Designing a minibinder for an HPF/YfiA family protein

The target is a ribosome hibernation-promoting factor of the HPF/YfiA family, from Gammaproteobacteria.

Target sequence: MQIDIQTRGITLTEELRAHVVRRLQFALSRFQNQTLLITVCLSDVSGNRGEDHRCYLKIRAEGCPDVSIEDTEADLYVAINRAVERAGRMLERQWQRIHNHLNSPFQ

Starting binder: NEDEEIEALEEEIESGPATAEDLDLLRFGMRNARHMTGQILRMAKSERIKRRARRVLAHMERAQKKGKLEFLIALAQRLVELENEAQ

Computed backbone of the complex, before any changes:
Amino acid sequence: MQIDIQTRGITLTEELRAHVVRRLQFALSRFQNQTLLITVCLSDVSGNRGEDHRCYLKIRAEGCPDVSIEDTEADLYVAINRAVERAGRMLERQWQRIHNHLNSPFQ
Amino acid sequence: NEDEEIEALEEEIESGPATAEDLDLLRFGMRNARHMTGQILRMAKSERIKRRARRVLAHMERAQKKGKLEFLIALAQRLVELENEAQ
């Protein structure tokens, strides 16, 4: 599992990095035997409407379509947690489709 | 023993109650843990590995009820290690 974390308008502290890495490891633990390339982009997108923080995730897994998730929330950690969970569920659905396709009669 | 190791790990890890934003991640992570434990029970040849996987999952179920996300994350890594040993 290779994780690349980029930030825009946010300081990437060791605490924030660890938070992101731990949640990704937790959500994607059942896919550990696959090569996963994960790009995380954390952005401060606040404007006149108050605080807004965006978490963008892209997961590349061998043999699967890419997973891309975006979540925007007032709290950065909320955006991260929701994006990670959604990405994990999407990867799970793609995995299930591949297994069902291989096991199903052709049609 | 495995229970004593897990209990020591729980005391080492600072894990306050999960917040509302963690709940969906907790539920998804527990689904992964149950799946991984099921895989270990199907493929492991060692009864010791099977018992350890069941103990780790039991602790995870209790930690989920307490909302201890950081402890759950650590226990999930223990399941990953057991799955690798089972192969």

All structures and outcomes here reflect how a computational model sees the interface, and none has been measured in a lab.

1. The first variant, L25→F in binder helix 2 with E83→D in helix 4, gives a large predicted loss. The ring keeps the leucine's contacts with target R23, F26 and E85 and adds A27, but nearby binder E21, D22 and D24 lose target V78, N81 and E85. D83 still hydrogen-bonds to target Q32. Crowding at 25 is the likelier cause, though this pair cannot establish it.

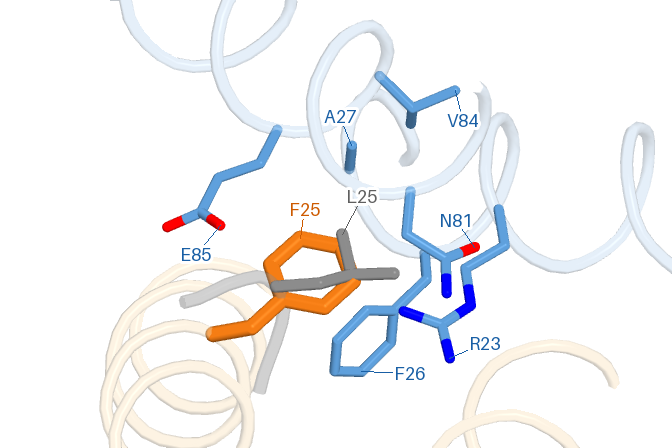
L25→F beside target R23, F26, A27 and E85, with the old side chain gray, the new one orange and target residues blue. In every panel, a dashed line is a polar contact in that particular model; the description keeps to bonds found in a majority of the models.

2. With F28→I and N32→I, both in helix 2, the binder is far less likely to bind, by the model. F28 lay against target A27, G88 and R89, while N32 hydrogen-bonded to the A27 backbone. The variant cannot be placed reliably. Isoleucine offers neither a flat ring nor a hydrogen-bonding side chain, and either deficit could matter.

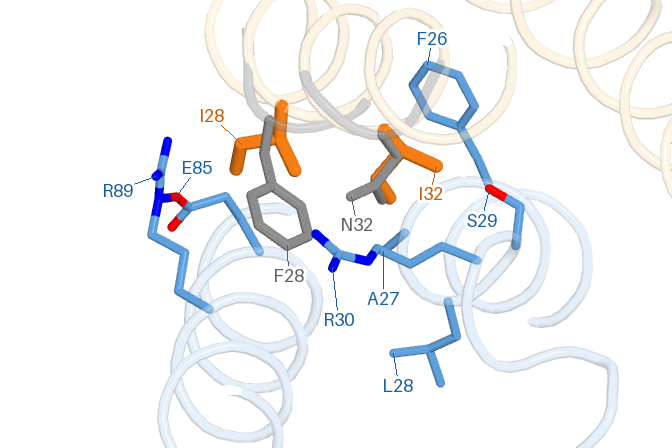
F28→I and N32→I, laid onto the earlier pose near target A27, R30 and R89.

3. H35→F, further along helix 2, brings a large predicted gain. Histidine touched target R30; phenylalanine keeps that contact and reaches W95, and binder N32 adds a hydrogen bond to the target F26 backbone. A more hydrophobic ring plausibly suits the arginine's long side chain and the tryptophan. This variant becomes the running best.

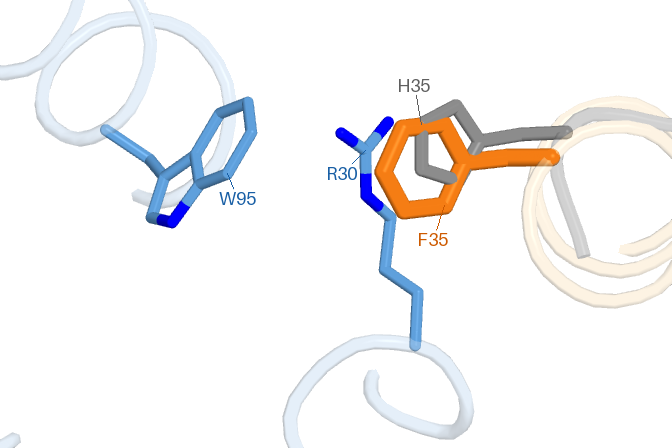
H35→F with target R30 and W95.

4. I73→L in helix 4 is predicted to be severely damaging. The isoleucine rested against target R22 and F26, and with leucine the model finds no dependable placement. The two are the same size, so branching may matter in this arrangement. I73 stays.

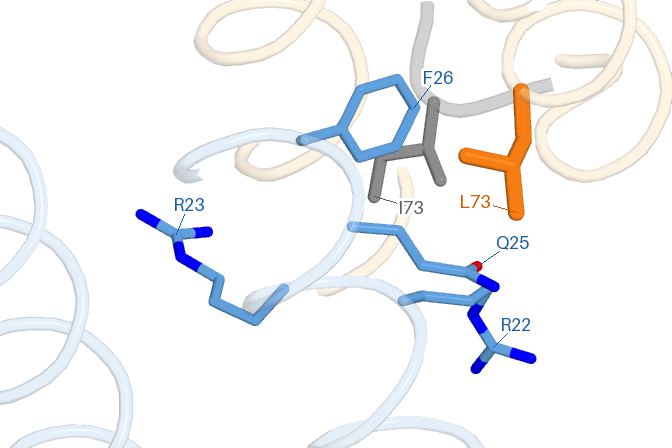
I73→L beside target R22, R23, Q25 and F26.

5. E83→W, late in helix 4, is predicted to be tolerated, with no real gain. In the running best, E83 only grazes target N33, whereas the tryptophan leans on R30. Extra surface at this edge apparently buys little, and the change is not kept.

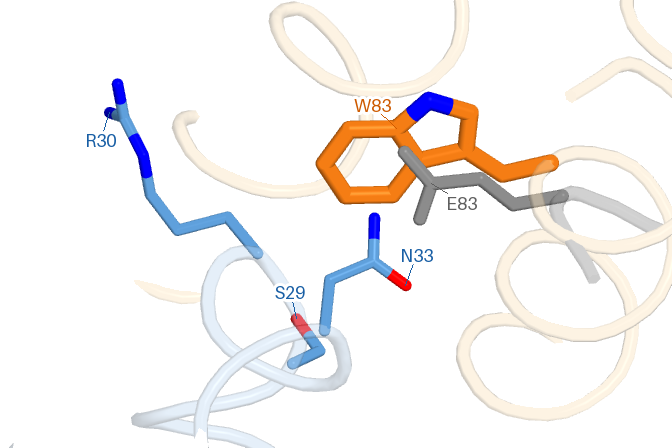
E83→W near target S29, R30 and N33.

6. Changing F28→R in helix 2 causes a large predicted loss. The phenylalanine spanned target A27, G88, R89 and E92, and the arginine variant has no trustworthy docked position. The small alanine and glycine probably leave a shallow seat for a ring, which a flexible, charged side chain next to R89 would fill poorly.

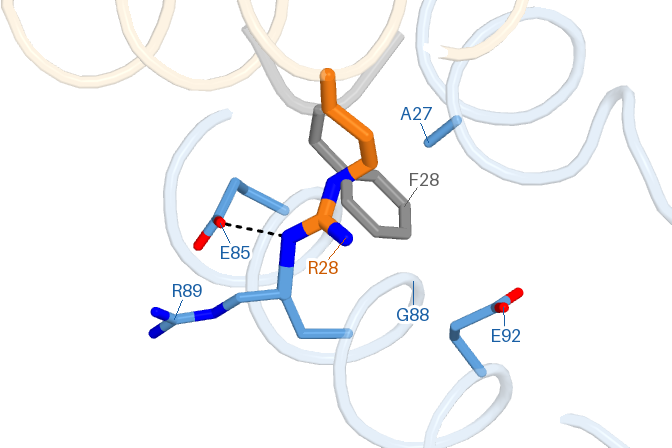
F28→R with target A27, E85, G88, R89 and E92.

7. L26→I in helix 2 with A76→P in helix 4 is less likely to bind, by the model. Binder position 26 loses its faint contact with target F26, while P76 touches that ring as alanine did. The binder shifts, and its E21 and D22 trade target V78 and N81 for salt bridges to R82 and, for E21, R86. Proline may strain the helix, but the two changes are not separated.

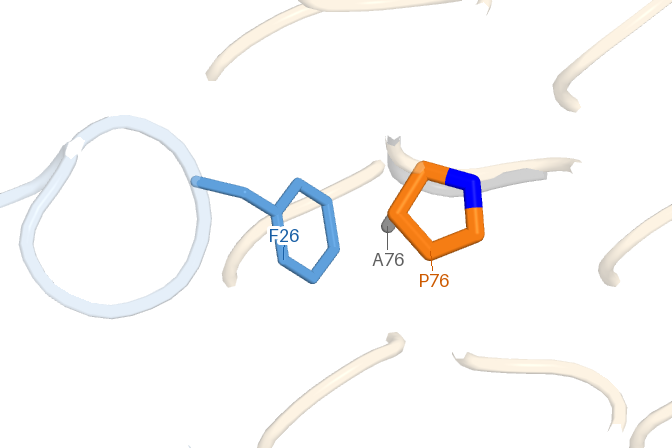
A76→P beside target F26, with the old binder laid onto the new pose.

8. E70→Q in helix 4 is predicted to be very damaging. Glutamate formed salt bridges with target R22 and R23, whereas glutamine only brushes R22. Binder D22 picks up R23, but binder L25 and N32 lose their links to target F26. In this pose, the charge at 70 seems to help anchor the binder.

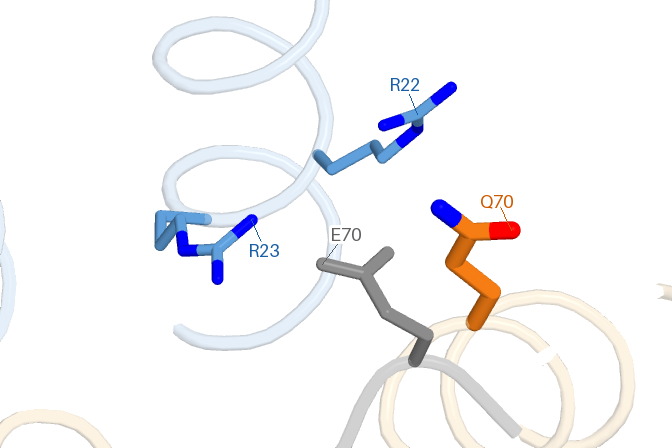
E70→Q with target R22 and R23.

9. Pairing L25→F in helix 2 with Q87→E at the binder's C-terminus produces a large predicted loss. F25 gives up the leucine's contacts with target R23 and N81, and binder E21, D22 and D24 again lose their usual partners. Q87 hardly reached target N33 and E87 touches nothing consistently, so suspicion falls on the ring.

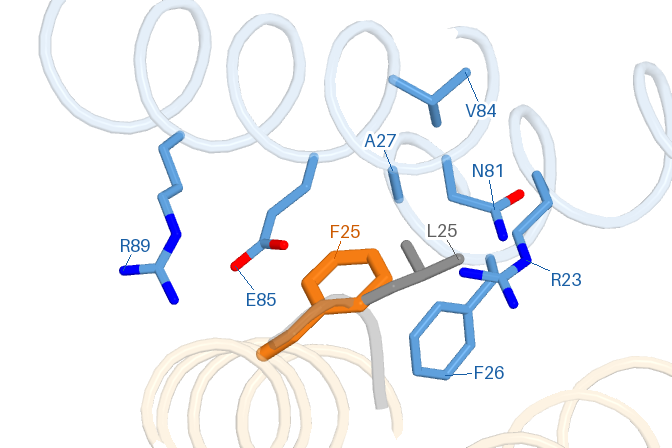
L25→F among target R23, F26, A27, N81 and E85.

10. L25→F alone leaves the binder far less likely to bind, by the model. The ring again touches target F26, A27 and E85 but not R23 or N81, and the same acidic neighbours lose their hold. This change is thus enough to account for variants 1 and 9. Phenylalanine is probably too bulky for the space between the two target helices.

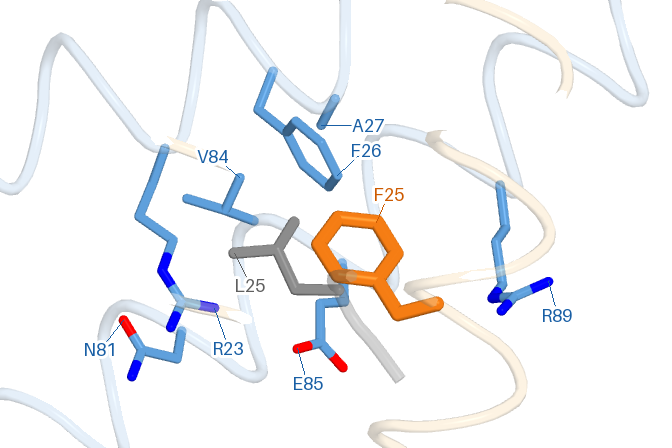
L25→F as a single change, with target R23, F26, A27, N81 and E85.

11. L25→I in helix 2 and E70→D in helix 4 together give a predicted loss. I25 keeps target R23 and N81 and gains V84, but leaves F26, A27 and E85. The shorter D70 retains a salt bridge to target R22, while R23 passes to binder D22. Both changes preserve chemistry but alter reach, and either could be responsible.

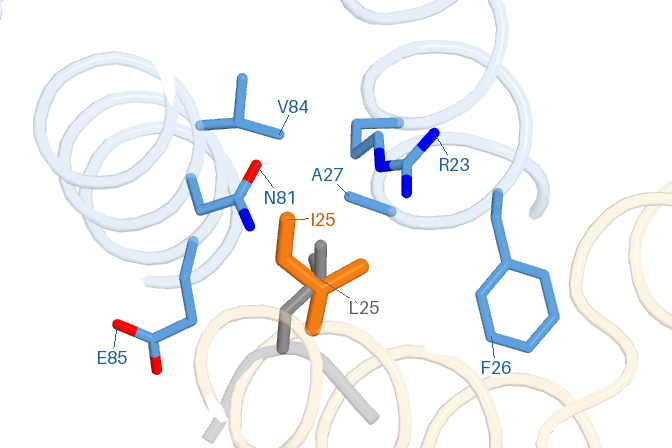
L25→I with target R23, F26, N81, V84 and E85.

12. A large predicted loss follows E21→R and D22→F, early in helix 2. E21 touched target V78 and D22 hydrogen-bonded to N81; the variant has no well-defined placement. Removing two acids and adding an arginine plausibly clashes with this arginine-rich face, although the new bulk could also contribute.

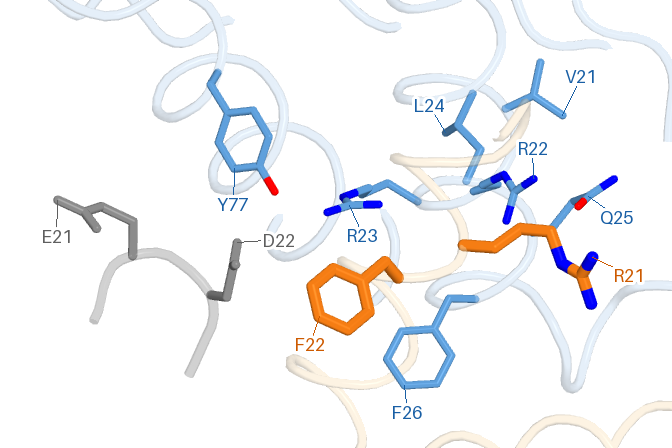
E21→R and D22→F, laid onto the earlier pose near target R22, R23, F26 and Y77.

13. D24→H with L26→F, both in helix 2, is predicted to be strongly damaging. H24 scarcely keeps the aspartate's contact with target E85, and the new binder ring only skims target F26, as leucine did. Binder F28 also loses target E92, and N32 its bond to the target F26 backbone. The contacts do not single out either change.

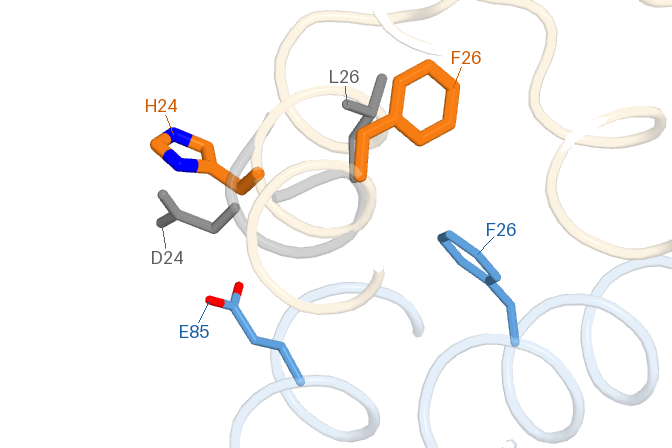
D24→H and L26→F with target F26 and E85.

14. Combining E70→Q and I73→L in helix 4 is predicted to be advantageous, although each alone was very damaging. The binder moves. Q70 leaves target R22 and R23 to touch V78 and hydrogen-bond with N81. L73 leaves R22 and F26 to sit against R23, N81 and E85, with its backbone hydrogen-bonded to R23. Binder E21 now forms salt bridges with target R82 and R86. The pair seems to favor a different arrangement, in which the charge at 70 is dispensable. Both changes join F35 in the running best.

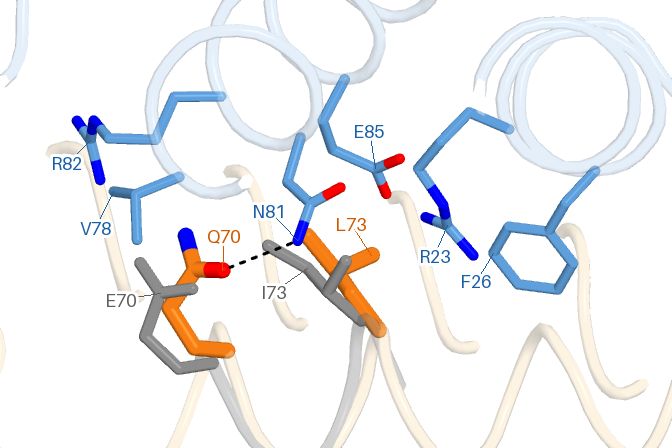
I73→L and E70→Q with target R23, V78, N81 and E85, the old binder laid onto the new pose.

15. L73→F with Q77→D, both in helix 4, is predicted to be about neutral. F73 keeps the backbone bond to target R23 and the contacts with N81 and E85, but no longer lies against R23. D77 exchanges the glutamine's hydrogen bond to target H19 for salt bridges with R22 and R23. Gains and losses may cancel, and the running best is unchanged.

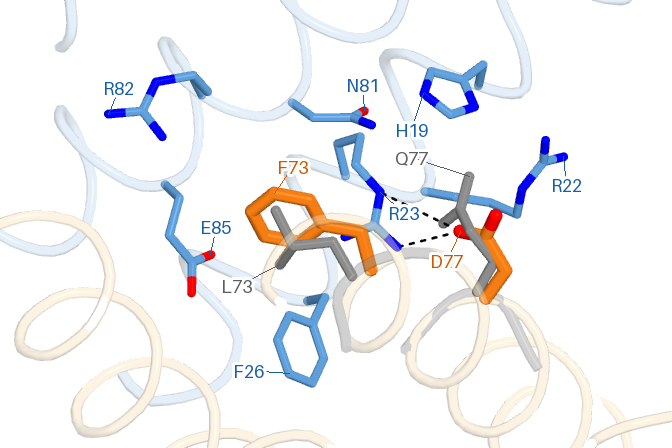
L73→F and Q77→D with target H19, R22, R23, N81 and E85.

16. A76→R and N84→D, in helix 4, make the binder much less likely to bind, by the model. A76 sat against target F26, while N84 was only just in reach of Q25. No reliable placement emerges. A long, charged side chain crowding F26 is the natural suspect, but it is not tested alone.

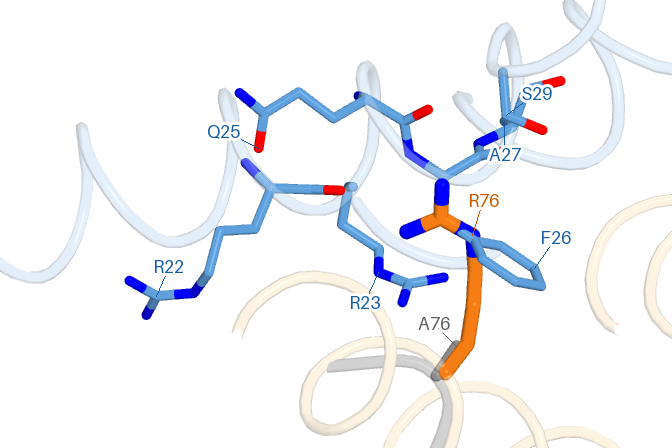
A76→R, laid onto the earlier pose near target R22, R23 and F26.

17. E83→D in helix 4 is predicted to be tolerated. Glutamate made only glancing contact with target Q32, and aspartate has no steady partner. As with tryptophan earlier, the position appears to matter little, and E83 stays.

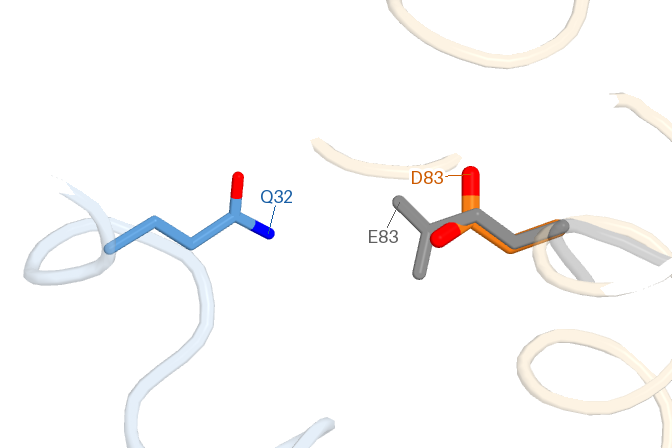
E83→D near target Q32.

The best design overall is variant 14, carrying H35→F, E70→Q and I73→L. It shows a large predicted gain over the start, and its interface is modelled with confidence.

Final binder: NEDEEIEALEEEIESGPATAEDLDLLRFGMRNARFMTGQILRMAKSERIKRRARRVLAHMERAQKKGKLQFLLALAQRLVELENEAQ

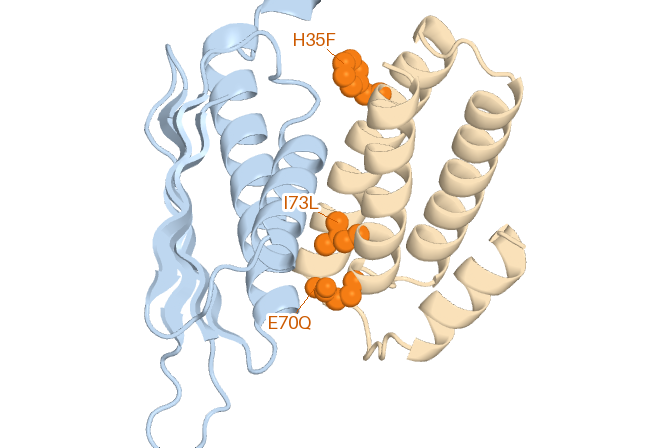
The final complex, with the target pale blue, the binder pale orange and the side chains that differ from the start as orange spheres.

The predictions favor a binder whose helices 2 and 4 surround the target's F26 and meet the neighbouring arginines with acids. In the final pose, binder N32, A33, M36, M60, A76 and V80 gather around that ring, and N32 also hydrogen-bonds to target R30 and the A27 backbone. Binder E21, D22 and D24 pair with target R82, R86, R89 and R93, while binder R31 reaches target E92.

Phenylalanine is favored at binder position 28, over target G88 and R89, and at 35, against R30. Leucine is the preferred residue tried at 25, although the alternatives were tested only in the earlier pose. Positions 70 and 73 are best chosen together: glutamate with isoleucine suits the earlier pose, and glutamine with leucine, beside target N81, fares better still. Position 83 is permissive.

The predictions argue against phenylalanine at 25, arginine at 28, and making only one of E70→Q and I73→L. Less certainly, since these changes came in pairs, they also discourage replacing the acids at 21, 22 and 24, giving up N32, or putting proline or arginine in place of the small A76.